Engineer: Which surface does this 83-residue minibinder cover on its target, an Imm33 domain-containing immunity protein from the Terrabacteria group?

Target: MTGSEIKRLISSNEGCIATDRITVDGCKVGFMYREEPYQNGNPDSGWRFMAGDEDDEYMNNAANHSVYQVNTICNYDSEIIPLLNSEPGIAYIRDENGRFIRDEEWETPKD

Starting binder: VSDDFQRHRDVSHIAILLETVVSGREGPGGRASPSFFFPSRSALLAEAERVLRALERSSEPYAAEKAASVRELIRRFRELMRQ

Structure prediction before any mutation:
């Protein structure tokens, strides 16, 4: 999907990071978490999105990630929209029925 | 100490932002400018240099490899800024 195909689905202009598995390979969001955003200005939302099948080597390669508006990722997977108001420190993973559930075992990378 | 704890997250963010700029791509997926995180190329470069210095002082096993990566991205970024 190109920039001209992106529709306004949410009012926020905040940014996020997502893996190419979603935006290049066409996977749905399989795992998403919200960390403390960078402060100041038009800010990072803190949201990070991935398909959930990325291995460590894929995740450690900066070229496999990009910055997006959160609205852009909503165009790739609109099911994230109801979850976007979650507080930093929260993560979601899809269950066997494809529905997002809280991933309570995830911890913010602080330790 | 706490610098080591923050280095993984900060390194990942800086590498992604630098790669986005040096690759110059308006690509598939509607990629956005790093300006969502940093208001100027000078601000991004300053933070990238701070992250590189922290990696260079680190004794962690992977720090040297990440430092080499970030150093090369900074070199490419500076070349772009000269244009």
């Amino acid at each position: 999907m190109t920039g001209s195909e992106i529709k306004r689905l949410i009012s926020s202009n905040e940014g996020c990071i997502a893996t190419d598995r979603i935006t290049v390979d066409g996977c749905k969001v399989g795992f998403m978490y919200r960390e403390e955003p960078y402060q100041n200005g038009n800010p990072d939302s803190g949201w990070r999105f991935m398909a959930g099948d990325e291995d460590d080597e894929y995740m450690n390669n900066a070229a496999n990630h990009s910055v997006y508006q959160v609205n852009t990722i909503c165009n790739y997977d609109s099911e994230i929209i109801p979850l976007l108001n979650s507080e930093p420190g929260i993560a979601y993973i899809r269950d066997e029925n494809g529905r997002f559930i809280r991933d309570e075992e995830w911890e913010t990378p602080k330790d | 100490v706490s610098d080591d704890f923050q280095r993984h997250r900060d390194v990942s963010h800086i590498a992604i932002l630098l790669e986005t700029v040096v690759s110059g791509r308006e690509g598939p997926g509607g990629r956005a400018s790093p300006s969502f995180f940093f208001p100027s190329r000078s601000a991004l470069l300053a933070e990238a240099e701070r992250v590189l210095r922290a990696l260079e002082r680190s004794s962690e096993p992977y720090a040297a490899e990440k430092a080499a990566s970030v150093r090369e991205l900074i070199r490419r970024f500076r070349e772009l800024m000269r244009q």

Analyst: It covers strand residues I17, H65, V67 and Y68 of the target, a helical patch at A62 and A63, and a loop carrying E35 and Y38. All structures and binding changes here are computed predictions, not observations.

Engineer: Is the F37Y variant worse at binding than the starting design?

Analyst: Yes, it is predicted to be worse. Binder loop residue F37 rests against target I17, Y38, D44 and V67. An added hydroxyl may fit this partly nonpolar site poorly, but the variant has no reliable modelled placement to confirm that.

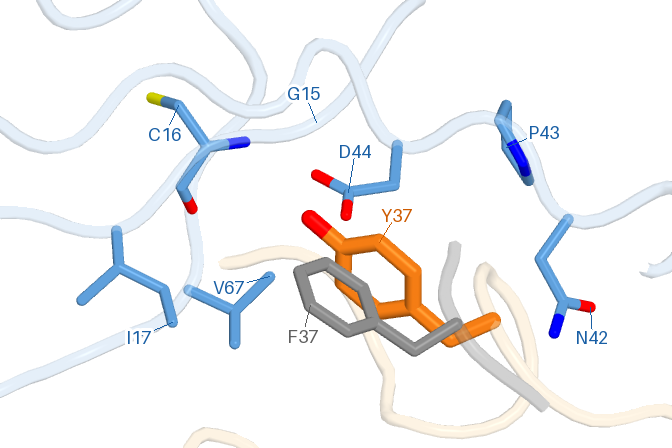
F37Y, with the old side chain gray, the new one orange, and target residues including I17, D44 and V67 blue. The close-ups each come from a single predicted structure, whose polar contacts are dashed; a bond that most other predictions lack is treated as absent in the text.

Engineer: Would E19L hurt how the binder sticks?

Analyst: No, likely no real effect in the model. Leucine in the first helix reaches target A62 as well as A63, and binder V11 gains contacts, without evident benefit. The starting design remains the current lead.

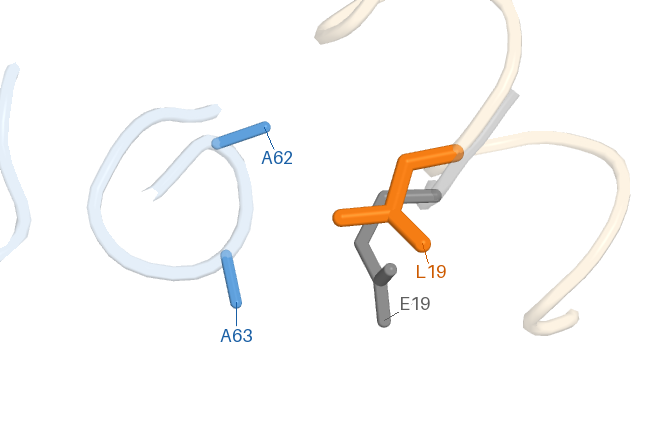
E19L beside target A62 and A63.

Engineer: Does F36H leave binding unchanged?

Analyst: No, predicted binding goes down. Binder loop residue F36 lies against target E14, G15 and Q69. Histidine may be too polar there, though this variant's placement is too uncertain to interpret.

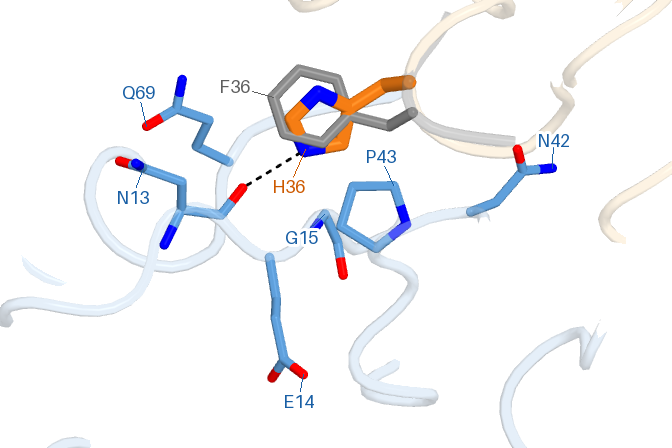
F36H near target E14, G15 and Q69.

Engineer: How does D3S+H13I bind compared with the current lead?

Analyst: Far more tightly, by prediction, so it becomes the current lead. In the binder's opening loop, S3 grazes target D56, where D3 has no steady partner. In the first helix, I13 keeps contact with target Y38 but gives up the histidine's I17 contact and E35 hydrogen bond. Binder R9 and D10 now also meet Y38, and binder S2 bonds to the backbone of target E107. Better packing around Y38 may explain the gain, but neither substitution can be credited alone.

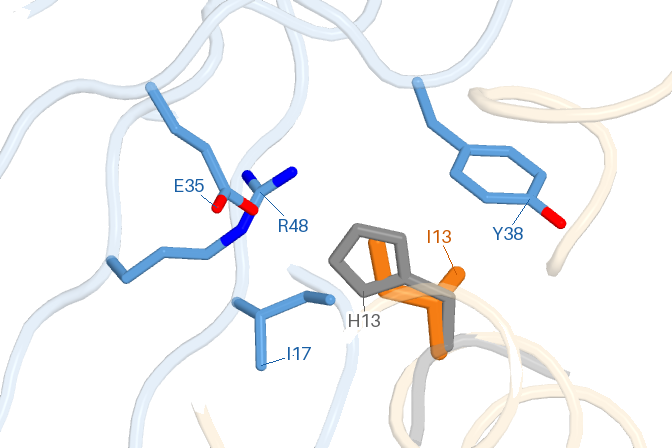
H13I among target I17, E35, Y38 and R48.

Engineer: So if I introduce A32K+F38W, does binding go down?

Analyst: Yes, it is expected to drop. In the binder's loop, K32 keeps alanine's backbone bond to target V67 and adds Q69, while W38 trades target Q39 for N40. The binder repositions, losing hydrogen bonds to target N60 and E107. Extra bulk at either site could be responsible.

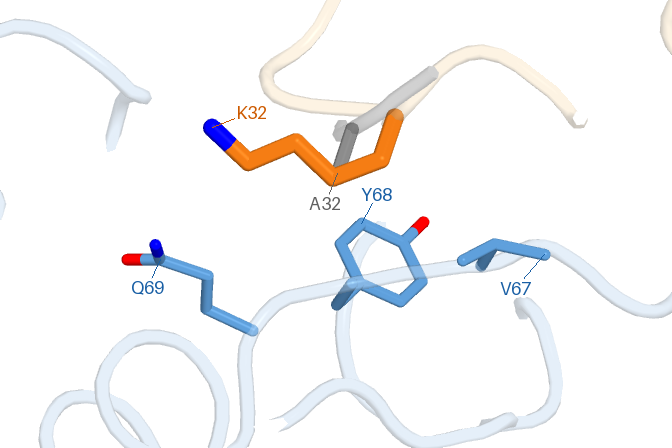
A32K beside target V67, Y68 and Q69.

Engineer: Is H8L worse at binding than the current lead?

Analyst: Yes, far worse in the prediction. Binder H8, just before the first helix, has no steady contact. Leucine brushes target Y33, M59 and H65, while the binder moves and its F5 leaves H65. Leucine may compete for the patch that F5 occupies.

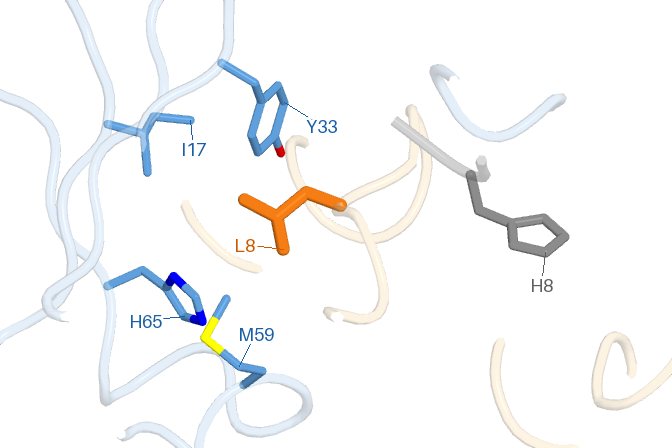
H8L near target Y33, M59 and H65, with the old binder overlaid on the new pose.

Engineer: Would F37G hurt binding?

Analyst: Yes, it's predicted to hurt. Contacts with target I17, Y38, D44 and V67 and a backbone bond to N42 give way to a slight touch on P43, and the binder settles differently. Glycine probably leaves the site unfilled and loosens the loop.

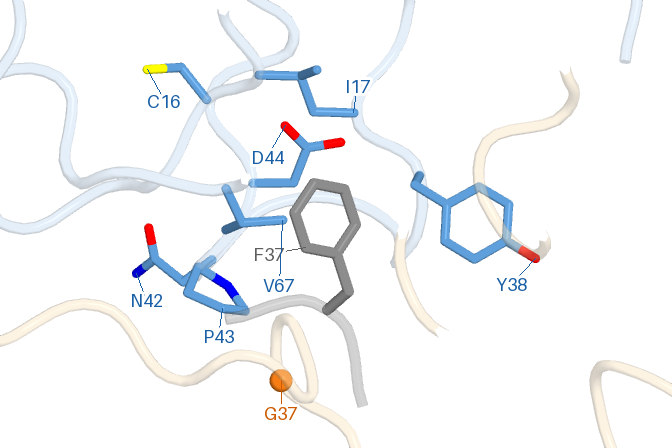
F37G among target I17, Y38, P43 and V67.

Engineer: Does R9P+F37P leave binding unchanged?

Analyst: No, computed binding falls sharply. Binder R9, in the first helix, forms a salt bridge with target E35 and bonds to the backbone of E36 and P37. Proline loses these, meeting target M59 and H65 in an altered pose. At binder position 37, proline retains only target Y38 and a backbone bond with N42. Either loss, or proline's rigidity, could matter.

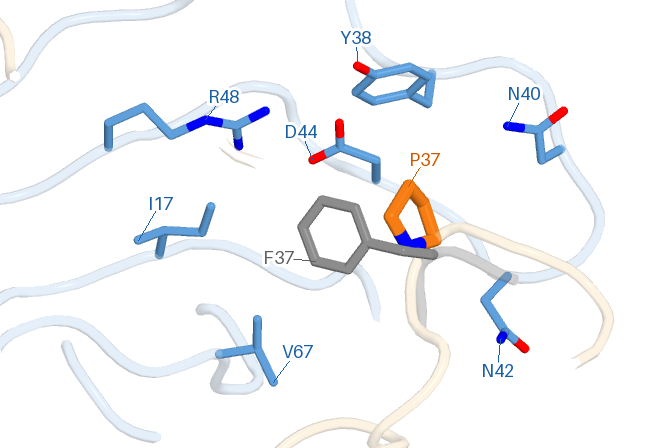
F37P near target I17, Y38, N42 and V67.

Engineer: Describe how R9N+A32V binds compared with the current lead.

Analyst: Much more weakly, as modelled. Binder V32 keeps alanine's contacts with target V67 and Y68, but N9 only skims target M59 as the binder moves. Asparagine lacks arginine's reach and charge, making it the likelier cause, though this round doesn't isolate it.

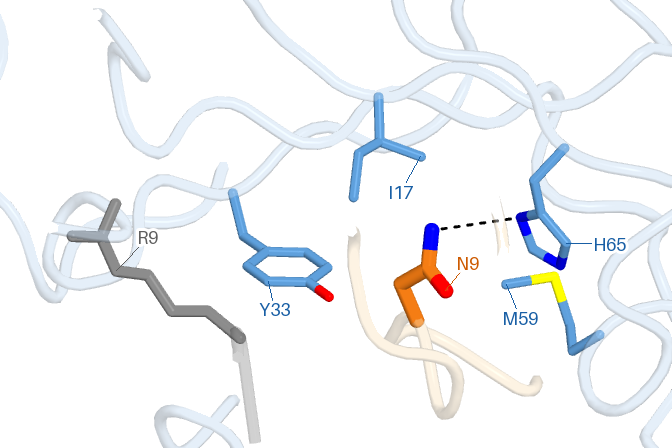
R9N near target Y33, M59 and H65, with the old binder overlaid on the new pose.

Engineer: If I introduce R25W, does binding go down?

Analyst: Yes, predicted binding drops steeply. Binder loop residue R25 pairs with target D20 and hydrogen-bonds to S66 and the backbone of A63 and H65. Tryptophan holds no steady contact, and the pose changes. This site appears to need arginine's charge and multiple hydrogen-bond donors.

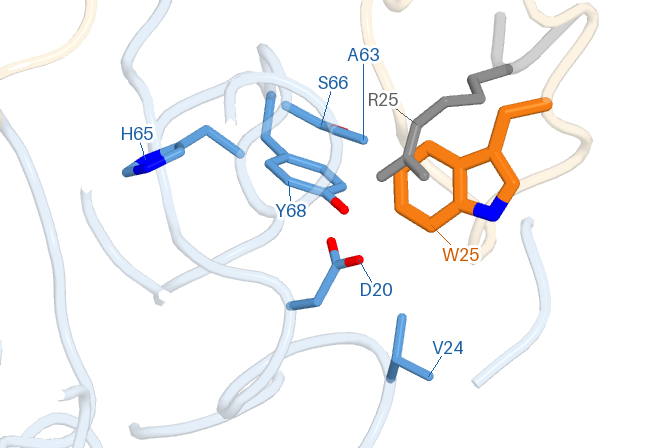
R25W near target D20, A63, H65 and S66.

Engineer: Is S3M+F5N worse at binding?

Analyst: Yes, it is predicted to be much worse. Binder F5, in the opening loop, lies against target M59 and H65, with a backbone bond to N60. Neither new residue finds a steady partner, and the binder shifts. Losing the ring plausibly costs more than losing serine's faint contact with target D56.

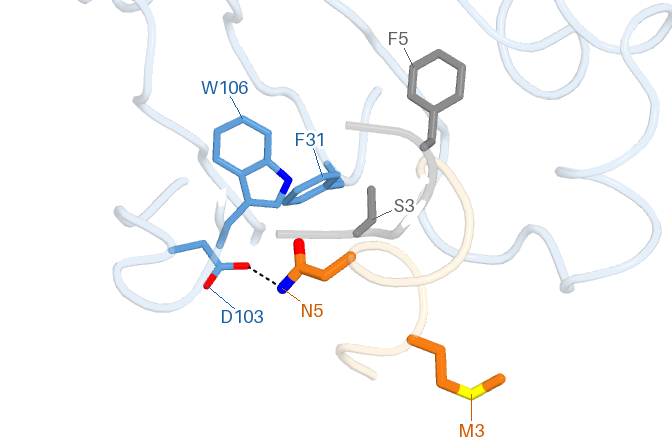
S3M+F5N with target F31, D103 and W106, the old binder overlaid on the new pose.

Engineer: Would F36L hurt how it sticks?

Analyst: No, it is predicted to help, and it joins D3S+H13I in the current lead. Leucine keeps target G15 and Q69, exchanges E14 and P43 for V67, and gains a backbone bond with D44. Binder I13 also reaches target I17, and binder G29 bonds to target Y76. A smaller side chain that stays nonpolar, unlike histidine, may let the loop sit better.

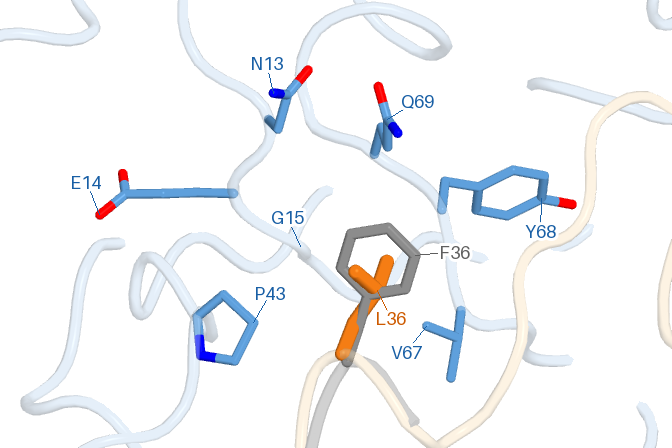
F36L among target G15, P43, V67 and Q69.

Engineer: Does F5E+S12L leave binding unchanged?

Analyst: No, modelled binding goes down. Binder position 5 leaves target M59 and H65 for a glancing contact with K110. In the first helix, L12 lightly reaches the vacated patch, where serine has no steady contact, but apparently cannot replace the ring.

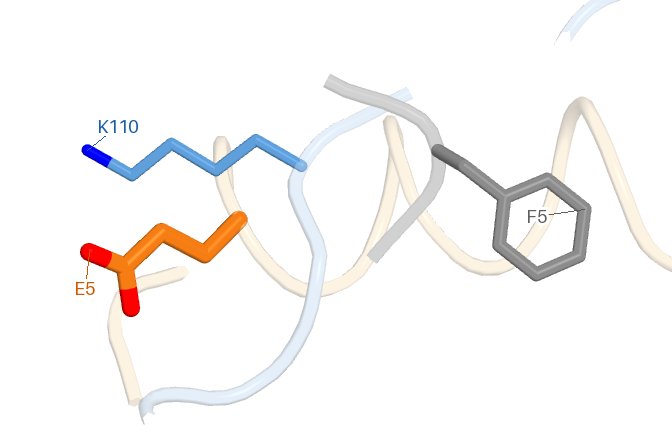
F5E near target K110, with the old binder overlaid on the new pose.

Engineer: How does F5W+S59D compare with the current lead?

Analyst: It is expected to bind far more weakly. Binder W5 still meets target M59 and H65, and binder loop position 59 has no steady contact either way. Hydrogen bonds to target W106 and D44 disappear. The larger ring may disturb the fit, but the contacts don't fully explain so large a loss.

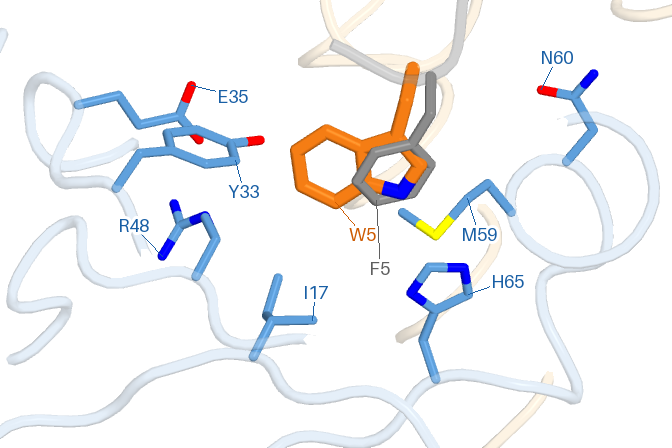
F5W among target Y33, M59, N60 and H65.

Engineer: So if I introduce G30D+A63V, does binding go down?

Analyst: No, it holds steady in the prediction, and the current lead stays. In the binder's loop, D30 replaces glycine's faint contacts with packing against target M1 and a bond to Y76, but binder G29 loses its own Y76 bond, perhaps an even trade. Binder position 63, in the third helix, stays out of contact.

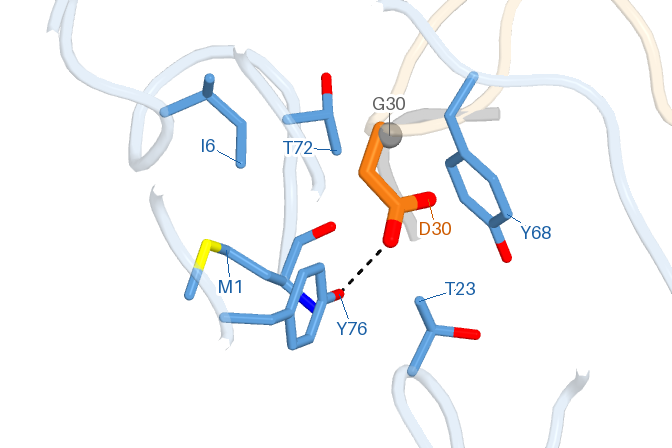
G30D near target M1, Y68, T72 and Y76.

Engineer: Is F5E alone worse than the current lead?

Analyst: Yes, far worse by prediction. Glutamate abandons target M59 and H65 for P109, K110 and D111, and binder Q6 loses target Y33 and W106. A charged side chain seems unsuited to the ring's site. The milder loss with F5E+S12L suggests that L12 partly compensates.

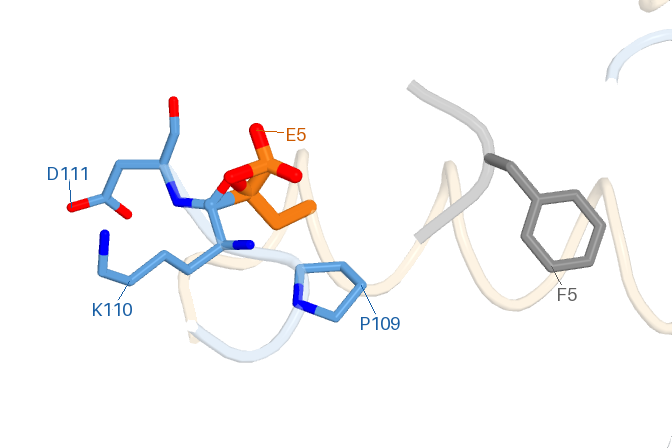
F5E near target P109, K110 and D111, with the old binder overlaid on the new pose.

Engineer: Would Q6R+G30D hurt binding?

Analyst: Yes, it's predicted to hurt badly. In the opening loop, R6 swaps target Y33 and W106 for F31 and a salt bridge with D103, while binder D30 again bonds to target Y76. The binder reorients, and its R9 loses packing with target E35 and its bond to E36. Since G30D is tolerated alongside A63V, Q6R is the likelier cause.

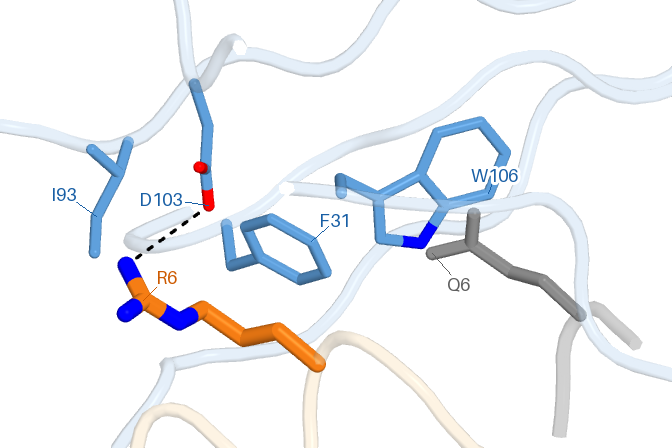
Q6R near target F31, D103 and W106, with the old binder overlaid on the new pose.

Engineer: Which design comes out best overall?

Analyst: D3S+H13I+F36L, which has a confidently modelled interface and is predicted to bind far better than the start.

Its sequence: VSSDFQRHRDVSIIAILLETVVSGREGPGGRASPSLFFPSRSALLAEAERVLRALERSSEPYAAEKAASVRELIRRFRELMRQ

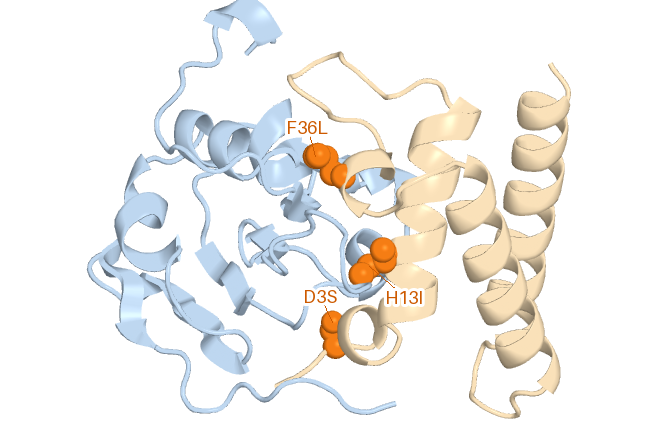
The final complex, with the target pale blue, the binder pale orange, and side chains that differ from the start as orange spheres.

Engineer: What does this target want from a binder?

Analyst: The predictions favor closely fitted nonpolar side chains: binder F5 on target M59 and H65, F37 on target I17 and V67, and L36 on target G15, V67 and Q69. Binder I13, favored together with S3, meets target I17 and Y38. They also favor arginines at binder positions 9 and 25, facing target E35 and D20, and probably glutamine at 6, facing target W106.

They argue against polar replacements at binder positions 5 and 36, tyrosine or glycine at 37, leucine at 8, and removing either arginine. New contacts tend not to pay when they draw the binder away from these anchors.